The target is a PPM-type phosphatase domain-containing protein from Gammaproteobacteria, and the sequence used here may be just one domain of it. The binding site covers the strands near its N-terminus, the loops beside them and a neighboring helix. The binder is a 126-residue nanobody that reaches this surface mostly through its CDR2 and CDR3 loops.

Target sequence: MRVEYAELSLIGDREDNQDRVAIAANDDAALLIVIDGMGGHADGSRAADAALQSLLDSYQKTPLPMFDPLGFLHLSLSRAHDDVARLGYGQNIDARPRATIAVCLVQDGAAYWAHVGDSRVYHIRRGKLEQRTRDHSHVELLLREGKIKEEEVANHPMRNFVECCLGGDPAIPEMTIGRRQVLESGDVLLLCSDGIWANLRDDDIAGFFKDDSQPLRAWLEALGRRAVQASAPFSDNATAAVLRWLG

Starting nanobody: EVQLVESGGGLVQPGGSLRLSCAASGFTLKDYYMSWVRQAPGKGLEWIGRIFSSGAVLYNPSLKSLVTISRDNSKNTLYLQMNSLRAEDTATYYCARGPPGGVFDSGSYIDDFDYWGQGTTVTVSS

The predicted pose of the binder on its target:
Amino acid sequence: MRVEYAELSLIGDREDNQDRVAIAANDDAALLIVIDGMGGHADGSRAADAALQSLLDSYQKTPLPMFDPLGFLHLSLSRAHDDVARLGYGQNIDARPRATIAVCLVQDGAAYWAHVGDSRVYHIRRGKLEQRTRDHSHVELLLREGKIKEEEVANHPMRNFVECCLGGDPAIPEMTIGRRQVLESGDVLLLCSDGIWANLRDDDIAGFFKDDSQPLRAWLEALGRRAVQASAPFSDNATAAVLRWLG
Amino acid sequence: EVQLVESGGGLVQPGGSLRLSCAASGFTLKDYYMSWVRQAPGKGLEWIGRIFSSGAVLYNPSLKSLVTISRDNSKNTLYLQMNSLRAEDTATYYCARGPPGGVFDSGSYIDDFDYWGQGTTVTVSS
Repeated sequence: MRVEYAELSLIGDREDNQDRVAIAANDDAALLIVIDGMGGHADGSRAADAALQSLLDSYQKTPLPMFDPLGFLHLSLSRAHDDVARLGYGQNIDARPRATIAVCLVQDGAAYWAHVGDSRVYHIRRGKLEQRTRDHSHVELLLREGKIKEEEVANHPMRNFVECCLGGDPAIPEMTIGRRQVLESGDVLLLCSDGIWANLRDDDIAGFFKDDSQPLRAWLEALGRRAVQASAPFSDNATAAVLRWLG
Repeated sequence: EVQLVESGGGLVQPGGSLRLSCAASGFTLKDYYMSWVRQAPGKGLEWIGRIFSSGAVLYNPSLKSLVTISRDNSKNTLYLQMNSLRAEDTATYYCARGPPGGVFDSGSYIDDFDYWGQGTTVTVSS
């Protein structure tokens, strides 16, 4: 397969970066992972590190090309949840390390993705949004129920409240696993933490990847700087992984 | 200027162990994907494994039980620990830097690296 890829992780205006990102590509598959660690002091970083290593361990044990990509996503995220939850044993439930995650597998001209929380997967075609994941967040629930409008989200008191995460509760969280998505040449898959998307419109995000005259990394860096600038001087950790399908 | 310098190679008996080092200068090691690659005499390049910016590691499945990749950020140095060495592990070992973006094209892991070390030779012989 032929793909262009890039990753970025900016600390923003925070003291620590609790986000993690990885891209692994070979002849048979590409895996993109973005994780937003949640918790005070080192707990978010511990959660994000544990989740990332858990996903990579599961990936390297799986024969490529994968027979069952959706099964891989389900089982690997369940294991990552258990690994993060184990960090919190003996702590009060509210203090336990937690993380959100977005994962995408590209294999045989198709994409498969899953997420838990408010880290997102965007499928972009010709600078336009084809689809994205819906956050496991309180404001997303309110939008679907018609209780608030899109323009009310950015200033909503609960805008940062995540309903699902890896870790914390021993019970496996609800995870959203997408269907197989056939890729067209030039399609872009963007995975990002809320530091990227929270203060930008979906159309603006998708528009960064319309032009292929520059390396994909240049557009990703421009998006990251725009996201940090939009939230300055209080910007969050801003993290993304991006892949362009070339054939 | 970017430099990668491997060291720690040499002659070792079968069943022995070695730790190879890769000293990096001109850049911060943890900001890049770093890999170990080897080439046996008369053979093609074989990827050993990669360490990510986070410190997470992905190994070639056929070598995973024999090797450990680690890094010391304070010394800007990458390590390859090899155990239970066999005659077939005789090779020149390279560290290589991958940028945090690029183009992957099927048929080679090697085209993703922008800088290579000179290599250090490991000979496994009784």

Every structure and binding outcome here is computed, not measured. Residues are numbered sequentially along each chain, without an antibody numbering scheme. Each candidate is built from, and compared with, the best design so far: the parent sequence.

## Valine at 104

Is valine in place of Phe104 bad news for binding? This CDR3 phenylalanine rests against target Ala25, Asn26 and Asp27, and its backbone pairs with target Val3.

No, the prediction is neutral, so the parent sequence stays. Valine keeps the backbone bond and trades target Asp27 for packing against Val3 and Tyr5, suggesting that an aromatic ring is optional here.

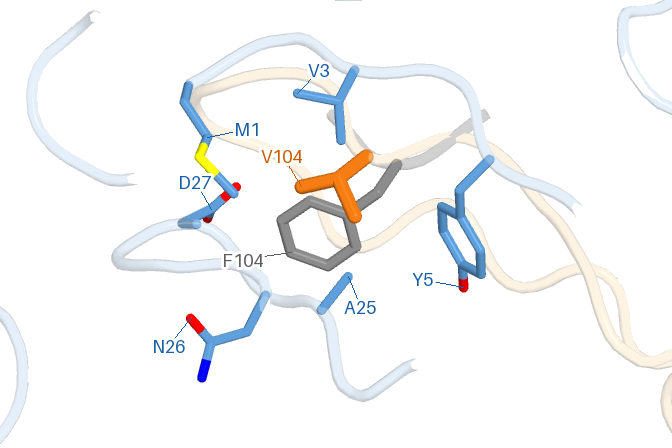
Valine (orange) in place of Phe104 (gray), with target residues including Val3, Tyr5 and Ala25 in blue. Each close-up shows one of several predicted models, with close polar atoms joined by dashes; only those that persist from model to model count as bonds in the text.

## Arginine at 100, threonine at 109

Is binding better or worse with arginine in place of Pro100 and threonine in place of Tyr109? The proline pairs backbones with target Glu7 and touches Arg217, while the tyrosine leans on target Asn26.

Far worse, by prediction. No reliable pose emerges, so the cause is uncertain, though an arginine beside target Arg217 could bring like charges together.

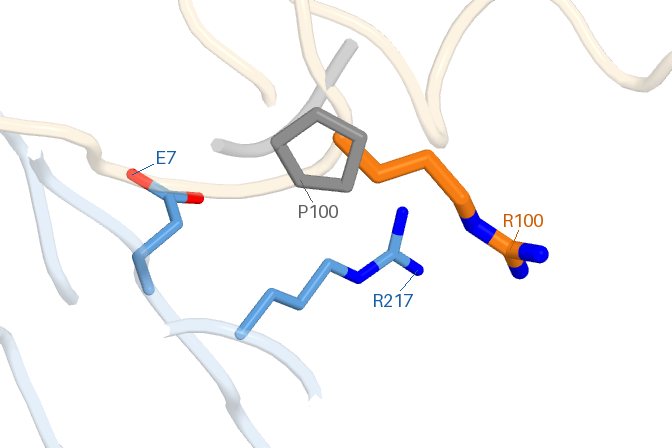
Arginine in place of Pro100, overlaid on the parent's pose, with target Glu7 and Arg217.

## Tyrosine at 52

Does tyrosine in place of Phe52 make a stronger binder? The original ring, in CDR2, sits against target Ala22 and Leu56.

Yes, it is predicted to be stronger, and Tyr52 joins the parent sequence. Tyrosine adds a hydroxyl but touches the same residues, so the contacts don't explain the gain.

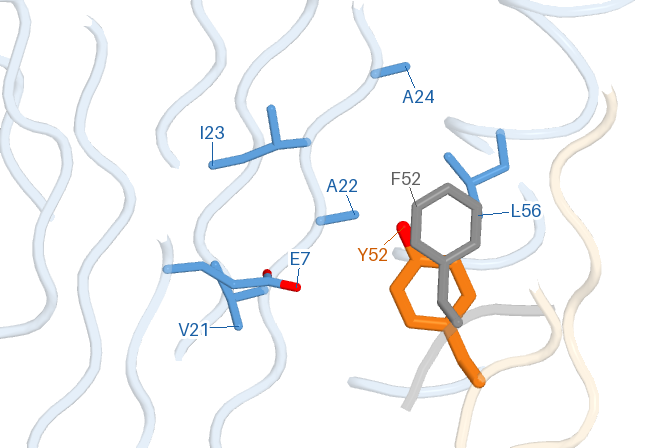
Tyrosine in place of Phe52, with target Ala22, Ile23 and Leu56.

## Leucine at 53, serine at 104

Does binding suffer with leucine in place of Ser53 and serine in place of Phe104? Ser53 has no lasting target contact, and Phe104 lies across target Ala25 to Asp27.

No, predicted binding rises sharply, and both mutations carry forward. Leu53 only grazes target Glu7, while Ser104 adds a hydrogen bond to the backbone of target Ala25. Nearby, binder Tyr109 settles onto target Ala24 and Ala25, and binder Ser106 switches its backbone bond from target Met1 to Asp27. CDR3 may fit better this way, but neither mutation can take sole credit.

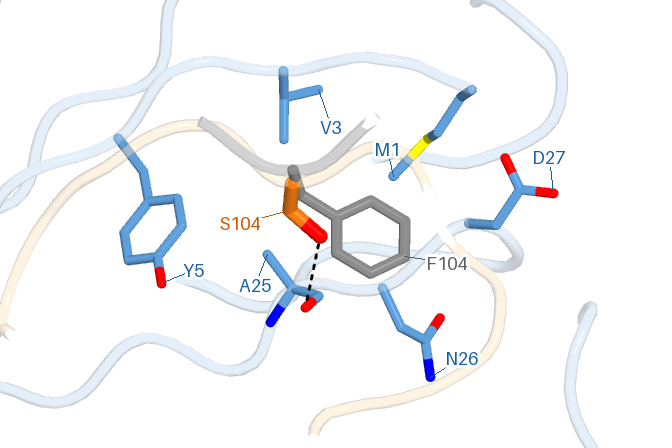
Serine in place of Phe104, with target Val3, Ala25 and Asp27.

## Histidine at 53

Does histidine in place of Leu53, which just brushes target Glu7, leave binding better or worse?

Much worse, in the model. Histidine hydrogen-bonds to Glu7, but binder Ser104 loses target Ala25 and binder Val103 loses target Arg2. The new bond may come at the expense of CDR3's fit.

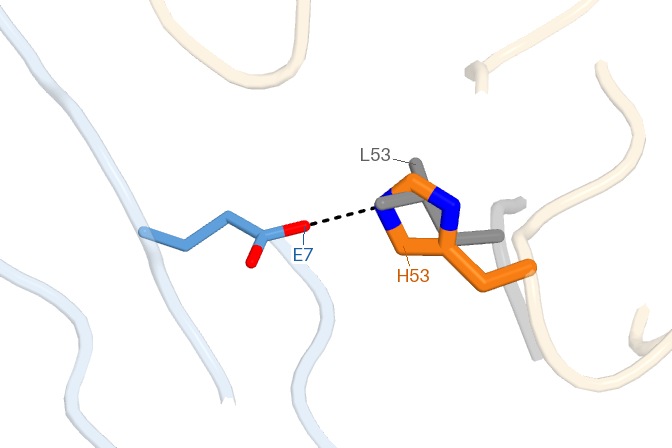
Histidine in place of Leu53, with target Glu7.

## Valine at 58, histidine at 108

Is a candidate with valine in place of Leu58 and histidine in place of Ser108 a stronger binder? Leu58 lies against Leu56 and Gln60 of the target helix, and Ser108 skims target Asn26.

No, it is predicted to be far weaker. Valine keeps the same partners, and histidine finds no steady one. Binder Tyr52 stops packing against target Ile23, and binder Ser104 loses its bond to target Ala25. Either mutation could be unsettling the loops.

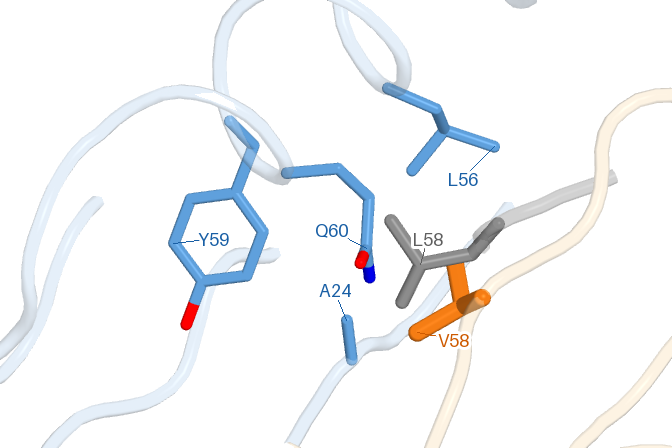
Valine in place of Leu58, with target Leu56 and Gln60.

## Valines at 102 and 112

Is it bad news to put valine in place of both Gly102 and Asp112? The glycine pairs backbones with target Tyr5, and the aspartate lightly touches target Tyr5 and Ala25.

Yes, predicted binding suffers badly, and the nanobody cannot be placed with confidence. A branched side chain at 102 might crowd the backbone pairing, although losing the aspartate could matter too.

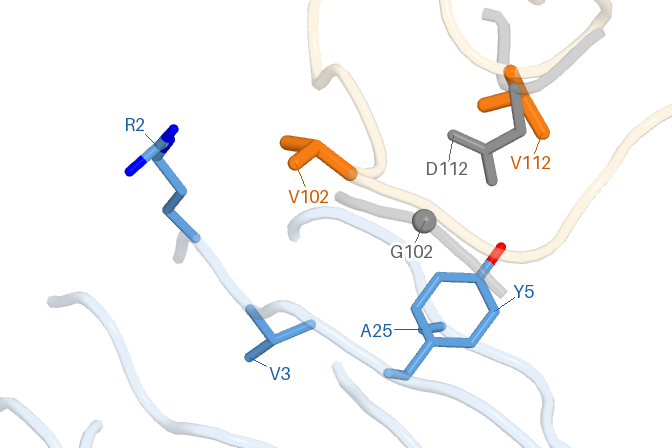
Valines in place of Gly102 and Asp112, overlaid on the parent's pose, with target Val3, Tyr5 and Ala25.

## Leucines at 59 and 108

Does the nanobody bind better or worse with leucine in place of both its Tyr59 and Ser108? The tyrosine's backbone bonds to target Gln60, and the serine just reaches target Asn26.

Computed binding is far worse. Leu59 keeps the bond, and Leu108 has no stable partner. Binder Val57 and Lys64 gain bonds to target Gln60, but binder Tyr33 and Tyr52 lose contacts with target Ile23, and binder Ala56 leaves target Leu52. This looks like an unfavorable shift along the helix.

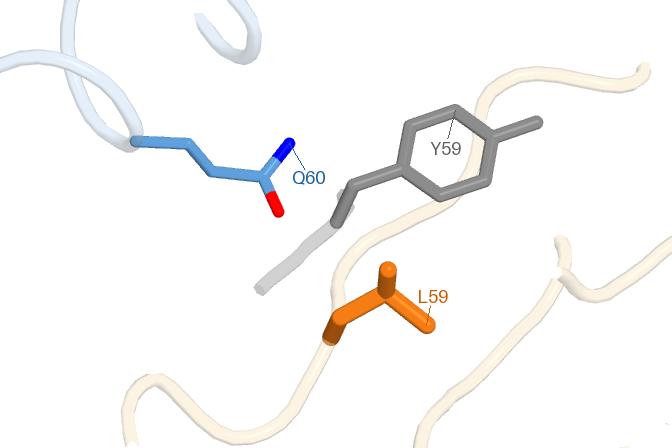
Leucine in place of binder Tyr59, with target Gln60.

## Phenylalanine at 50, methionine at 52

Do phenylalanine in place of Arg50 and methionine in place of Tyr52 give a stronger binder? In the current parent, both residues hydrogen-bond to the backbone of target Ile23, and the tyrosine also presses against target Ala22, Ile23 and Leu56.

No, the prediction is much weaker, with no trustworthy pose. Neither new side chain can make equivalent hydrogen bonds, which is a plausible cause.

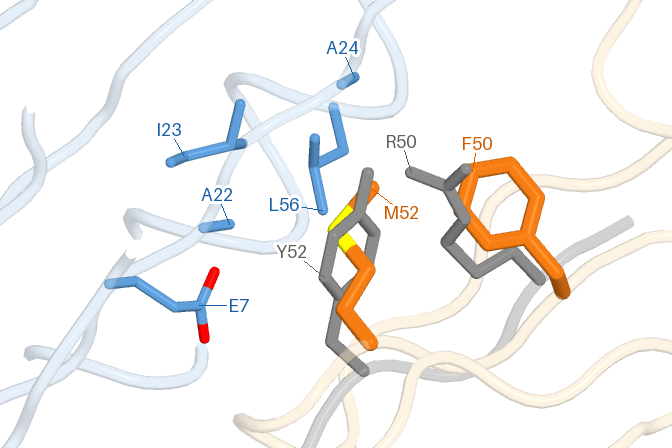
Phenylalanine in place of Arg50 and methionine in place of Tyr52, with target Ala22, Ile23 and Leu56.

## Tyrosine at 104

Does tyrosine in place of Ser104 spell trouble? The serine tucks against target Ala25 and bonds to the backbones of target Ala25 and Val3.

Yes, modelled binding drops steeply. Tyrosine gains hydrogen bonds to target Asp27 but gives up the one to Ala25, and the contacts at target Ile23 and Leu52 slip again. Accommodating this long, polar ring may pull the rest of the nanobody out of position.

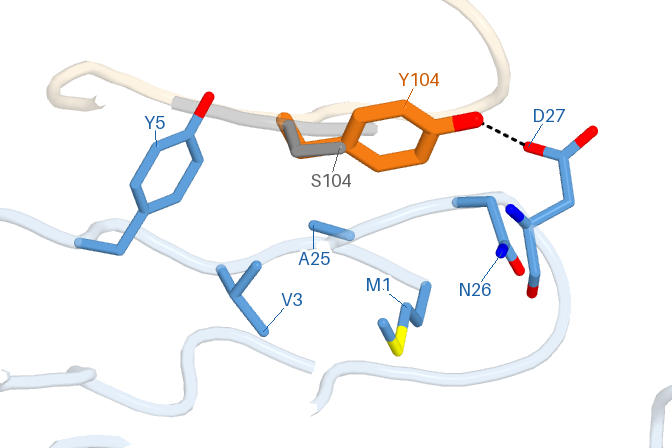
Tyrosine in place of Ser104, with target Ala25, Asn26 and Asp27.

## Alanine at 103

Is binding better or worse with alanine in place of Val103, which rests on target Arg2 and Glu4?

It is expected to be far worse. Alanine makes only glancing contact with target Glu4 and Tyr5, while binder Ser104 loses target Ala25 and binder Ser106 loses its bond to target Asp27. Valine's branched side chain suits extended strands and probably braces this stretch of CDR3.

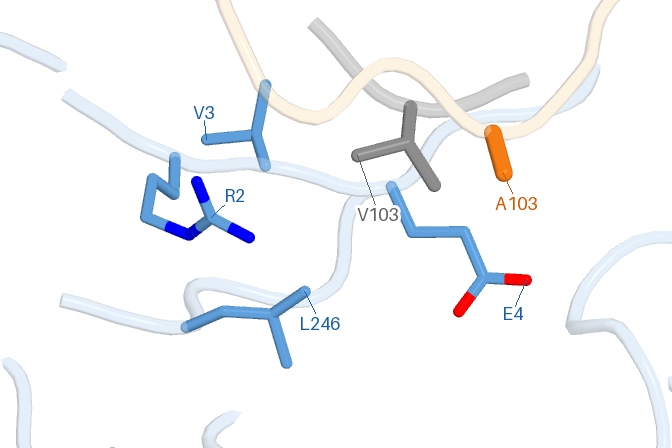
Alanine in place of Val103, with target Arg2 and Glu4.

## Threonine at 57, leucine at 104

Is the binder stronger with threonine in place of Val57 and leucine in place of Ser104? The valine's backbone bonds to target Gln53, and the serine holds target Val3 and Ala25.

No, it is computed to be far weaker. Leu104 packs against target Val3, Ala25 and Asn26, but Thr57 bonds to target Gln60 instead of Gln53, and contacts at target Ile23 and Leu52 fall away. CDR2 seems displaced, though this pair alone cannot show which mutation is responsible.

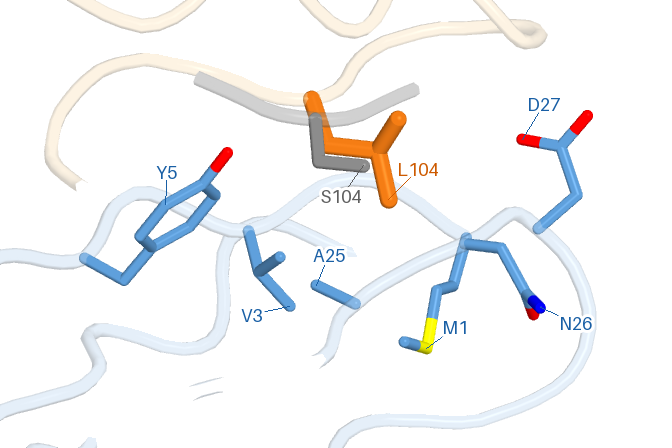
Leucine in place of Ser104, with target Val3, Ala25 and Asn26.

## Tryptophan at 102, methionine at 103

Are tryptophan in place of Gly102 and methionine in place of Val103 bad news? The glycine's backbone pairs with target Tyr5, and the valine touches target Arg2 and Glu4.

Yes, predicted binding falls a long way, and no dependable pose appears. As with valine at 102, there may be too little room for a side chain, but both candidates carry a second mutation.

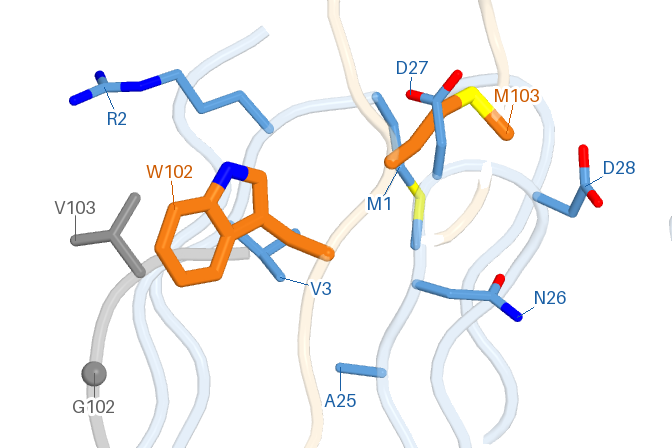
Tryptophan in place of Gly102 and methionine in place of Val103, overlaid on the parent's pose, with target Arg2, Val3 and Ala25.

## Tyrosine at 103, alanine at 104

Do tyrosine in place of Val103 and alanine in place of Ser104 leave binding better or worse? The valine contacts target Arg2 and Glu4, and the serine contacts target Val3 and Ala25.

Much worse, according to the prediction. Tyr103 reaches target Glu4 and Leu246, while Ala104 keeps only the backbone bond to target Val3. Contacts at target Ile23 and Leu52 go too. Extra bulk, the missing serine hydroxyl or both could be responsible.

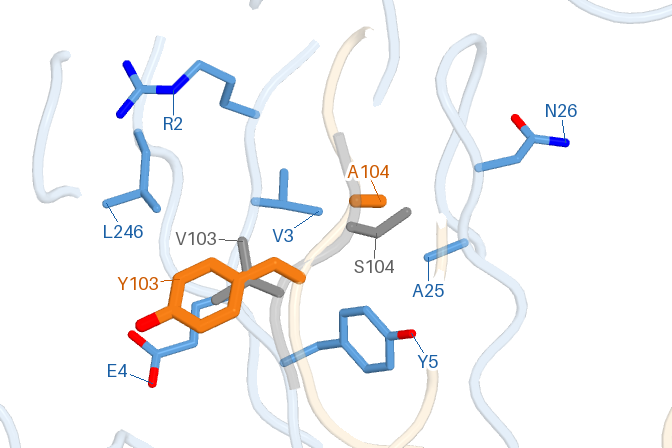
Tyrosine in place of Val103 and alanine in place of Ser104, with target Glu4, Ala25 and Leu246.

## Leucines at 104 and 113

Does leucine in place of both Ser104 and Phe113 make a stronger binder? The serine bonds to target Val3 and Ala25, while the phenylalanine has no consistent target contact.

Yes, predicted binding is stronger, and both mutations are kept. Leu104 retains the backbone bond and nestles against target Val3, Ala25 and Asn26. Binder Ser106 and Gly107 pair backbones with target Met1 and Asp27, respectively.

Leucine plausibly suits this partly hydrophobic patch, which points to Thr57 as the likelier problem in the earlier pairing. Leu113 has no steady target contact but could shape the loop, so the credit cannot be split.

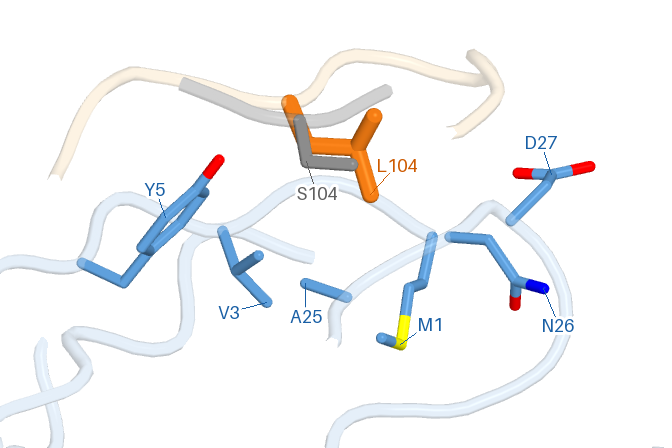
Leucine in place of Ser104, with target Met1, Val3, Ala25 and Asn26.

## Tyrosine at 57, valine at 101

Does binding suffer with tyrosine in place of Val57 and valine in place of Gly101? Val57 bonds through its backbone to target Gln53, and Gly101 skims target Tyr5 and Ala6.

Yes, predicted binding suffers heavily. Tyr57 adds packing against target Gln53, and Val101 against target Ala6 and Arg217. However, binder Pro100 loses a hydrogen bond to target Arg217, as does binder Ser106 to target Met1. The added bulk may distort the CDR3 backbone.

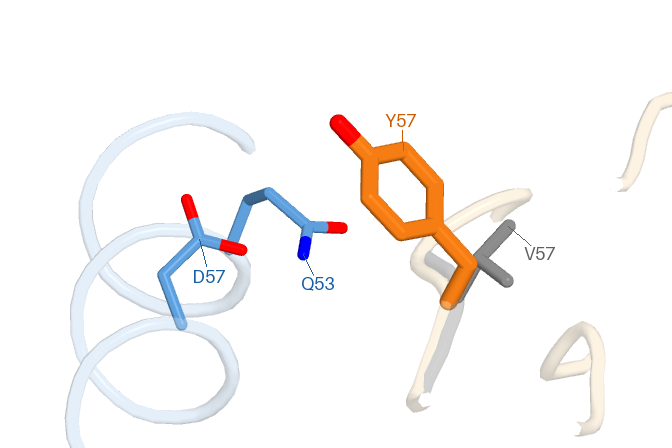
Tyrosine in place of Val57, with target Gln53 and Asp57.

## What this target wants

The best design has tyrosine in place of Phe52 and leucines in place of Ser53, Phe104 and Phe113. It is predicted to bind far better than the start, with a confidently modelled interface.

Its sequence: EVQLVESGGGLVQPGGSLRLSCAASGFTLKDYYMSWVRQAPGKGLEWIGRIYLSGAVLYNPSLKSLVTISRDNSKNTLYLQMNSLRAEDTATYYCARGPPGGVLDSGSYIDDLDYWGQGTTVTVSS

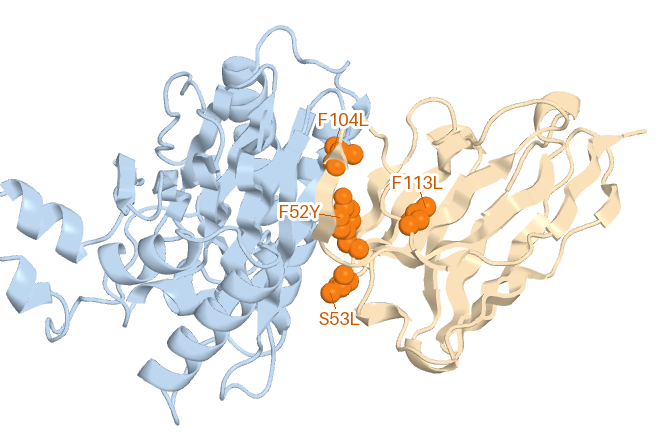
The final complex, with the target in pale blue, the binder in pale orange and side chains that differ from the start as orange spheres.

The predictions favor a CDR3 that pairs its backbone with the target's first strand, joining binder positions 100, 102, 104 and 106 to target Glu7, Tyr5, Val3 and Met1. They favor valine at 103 and, depending on accompanying mutations, leucine or serine at 104. Pro100, Gly101 and Gly102 look worth keeping, though each is changed only in a pair. Binder Asp105, never varied, supplies a salt bridge to target Arg2.

Across the rest of the site, they favor tyrosine at binder position 52, which joins Tyr33 and Arg50 in hydrogen-bonding to the backbone of target Ile23. Binder residues 56 to 59 hold the helix through aliphatic packing and backbone bonds.

The clearest things to avoid in the binder are histidine at 53, alanine at 103 and tyrosine at 104. More broadly, the predictions disfavor new contacts that come at the cost of CDR3's backbone pairing or the grip on target Ile23 and Leu52.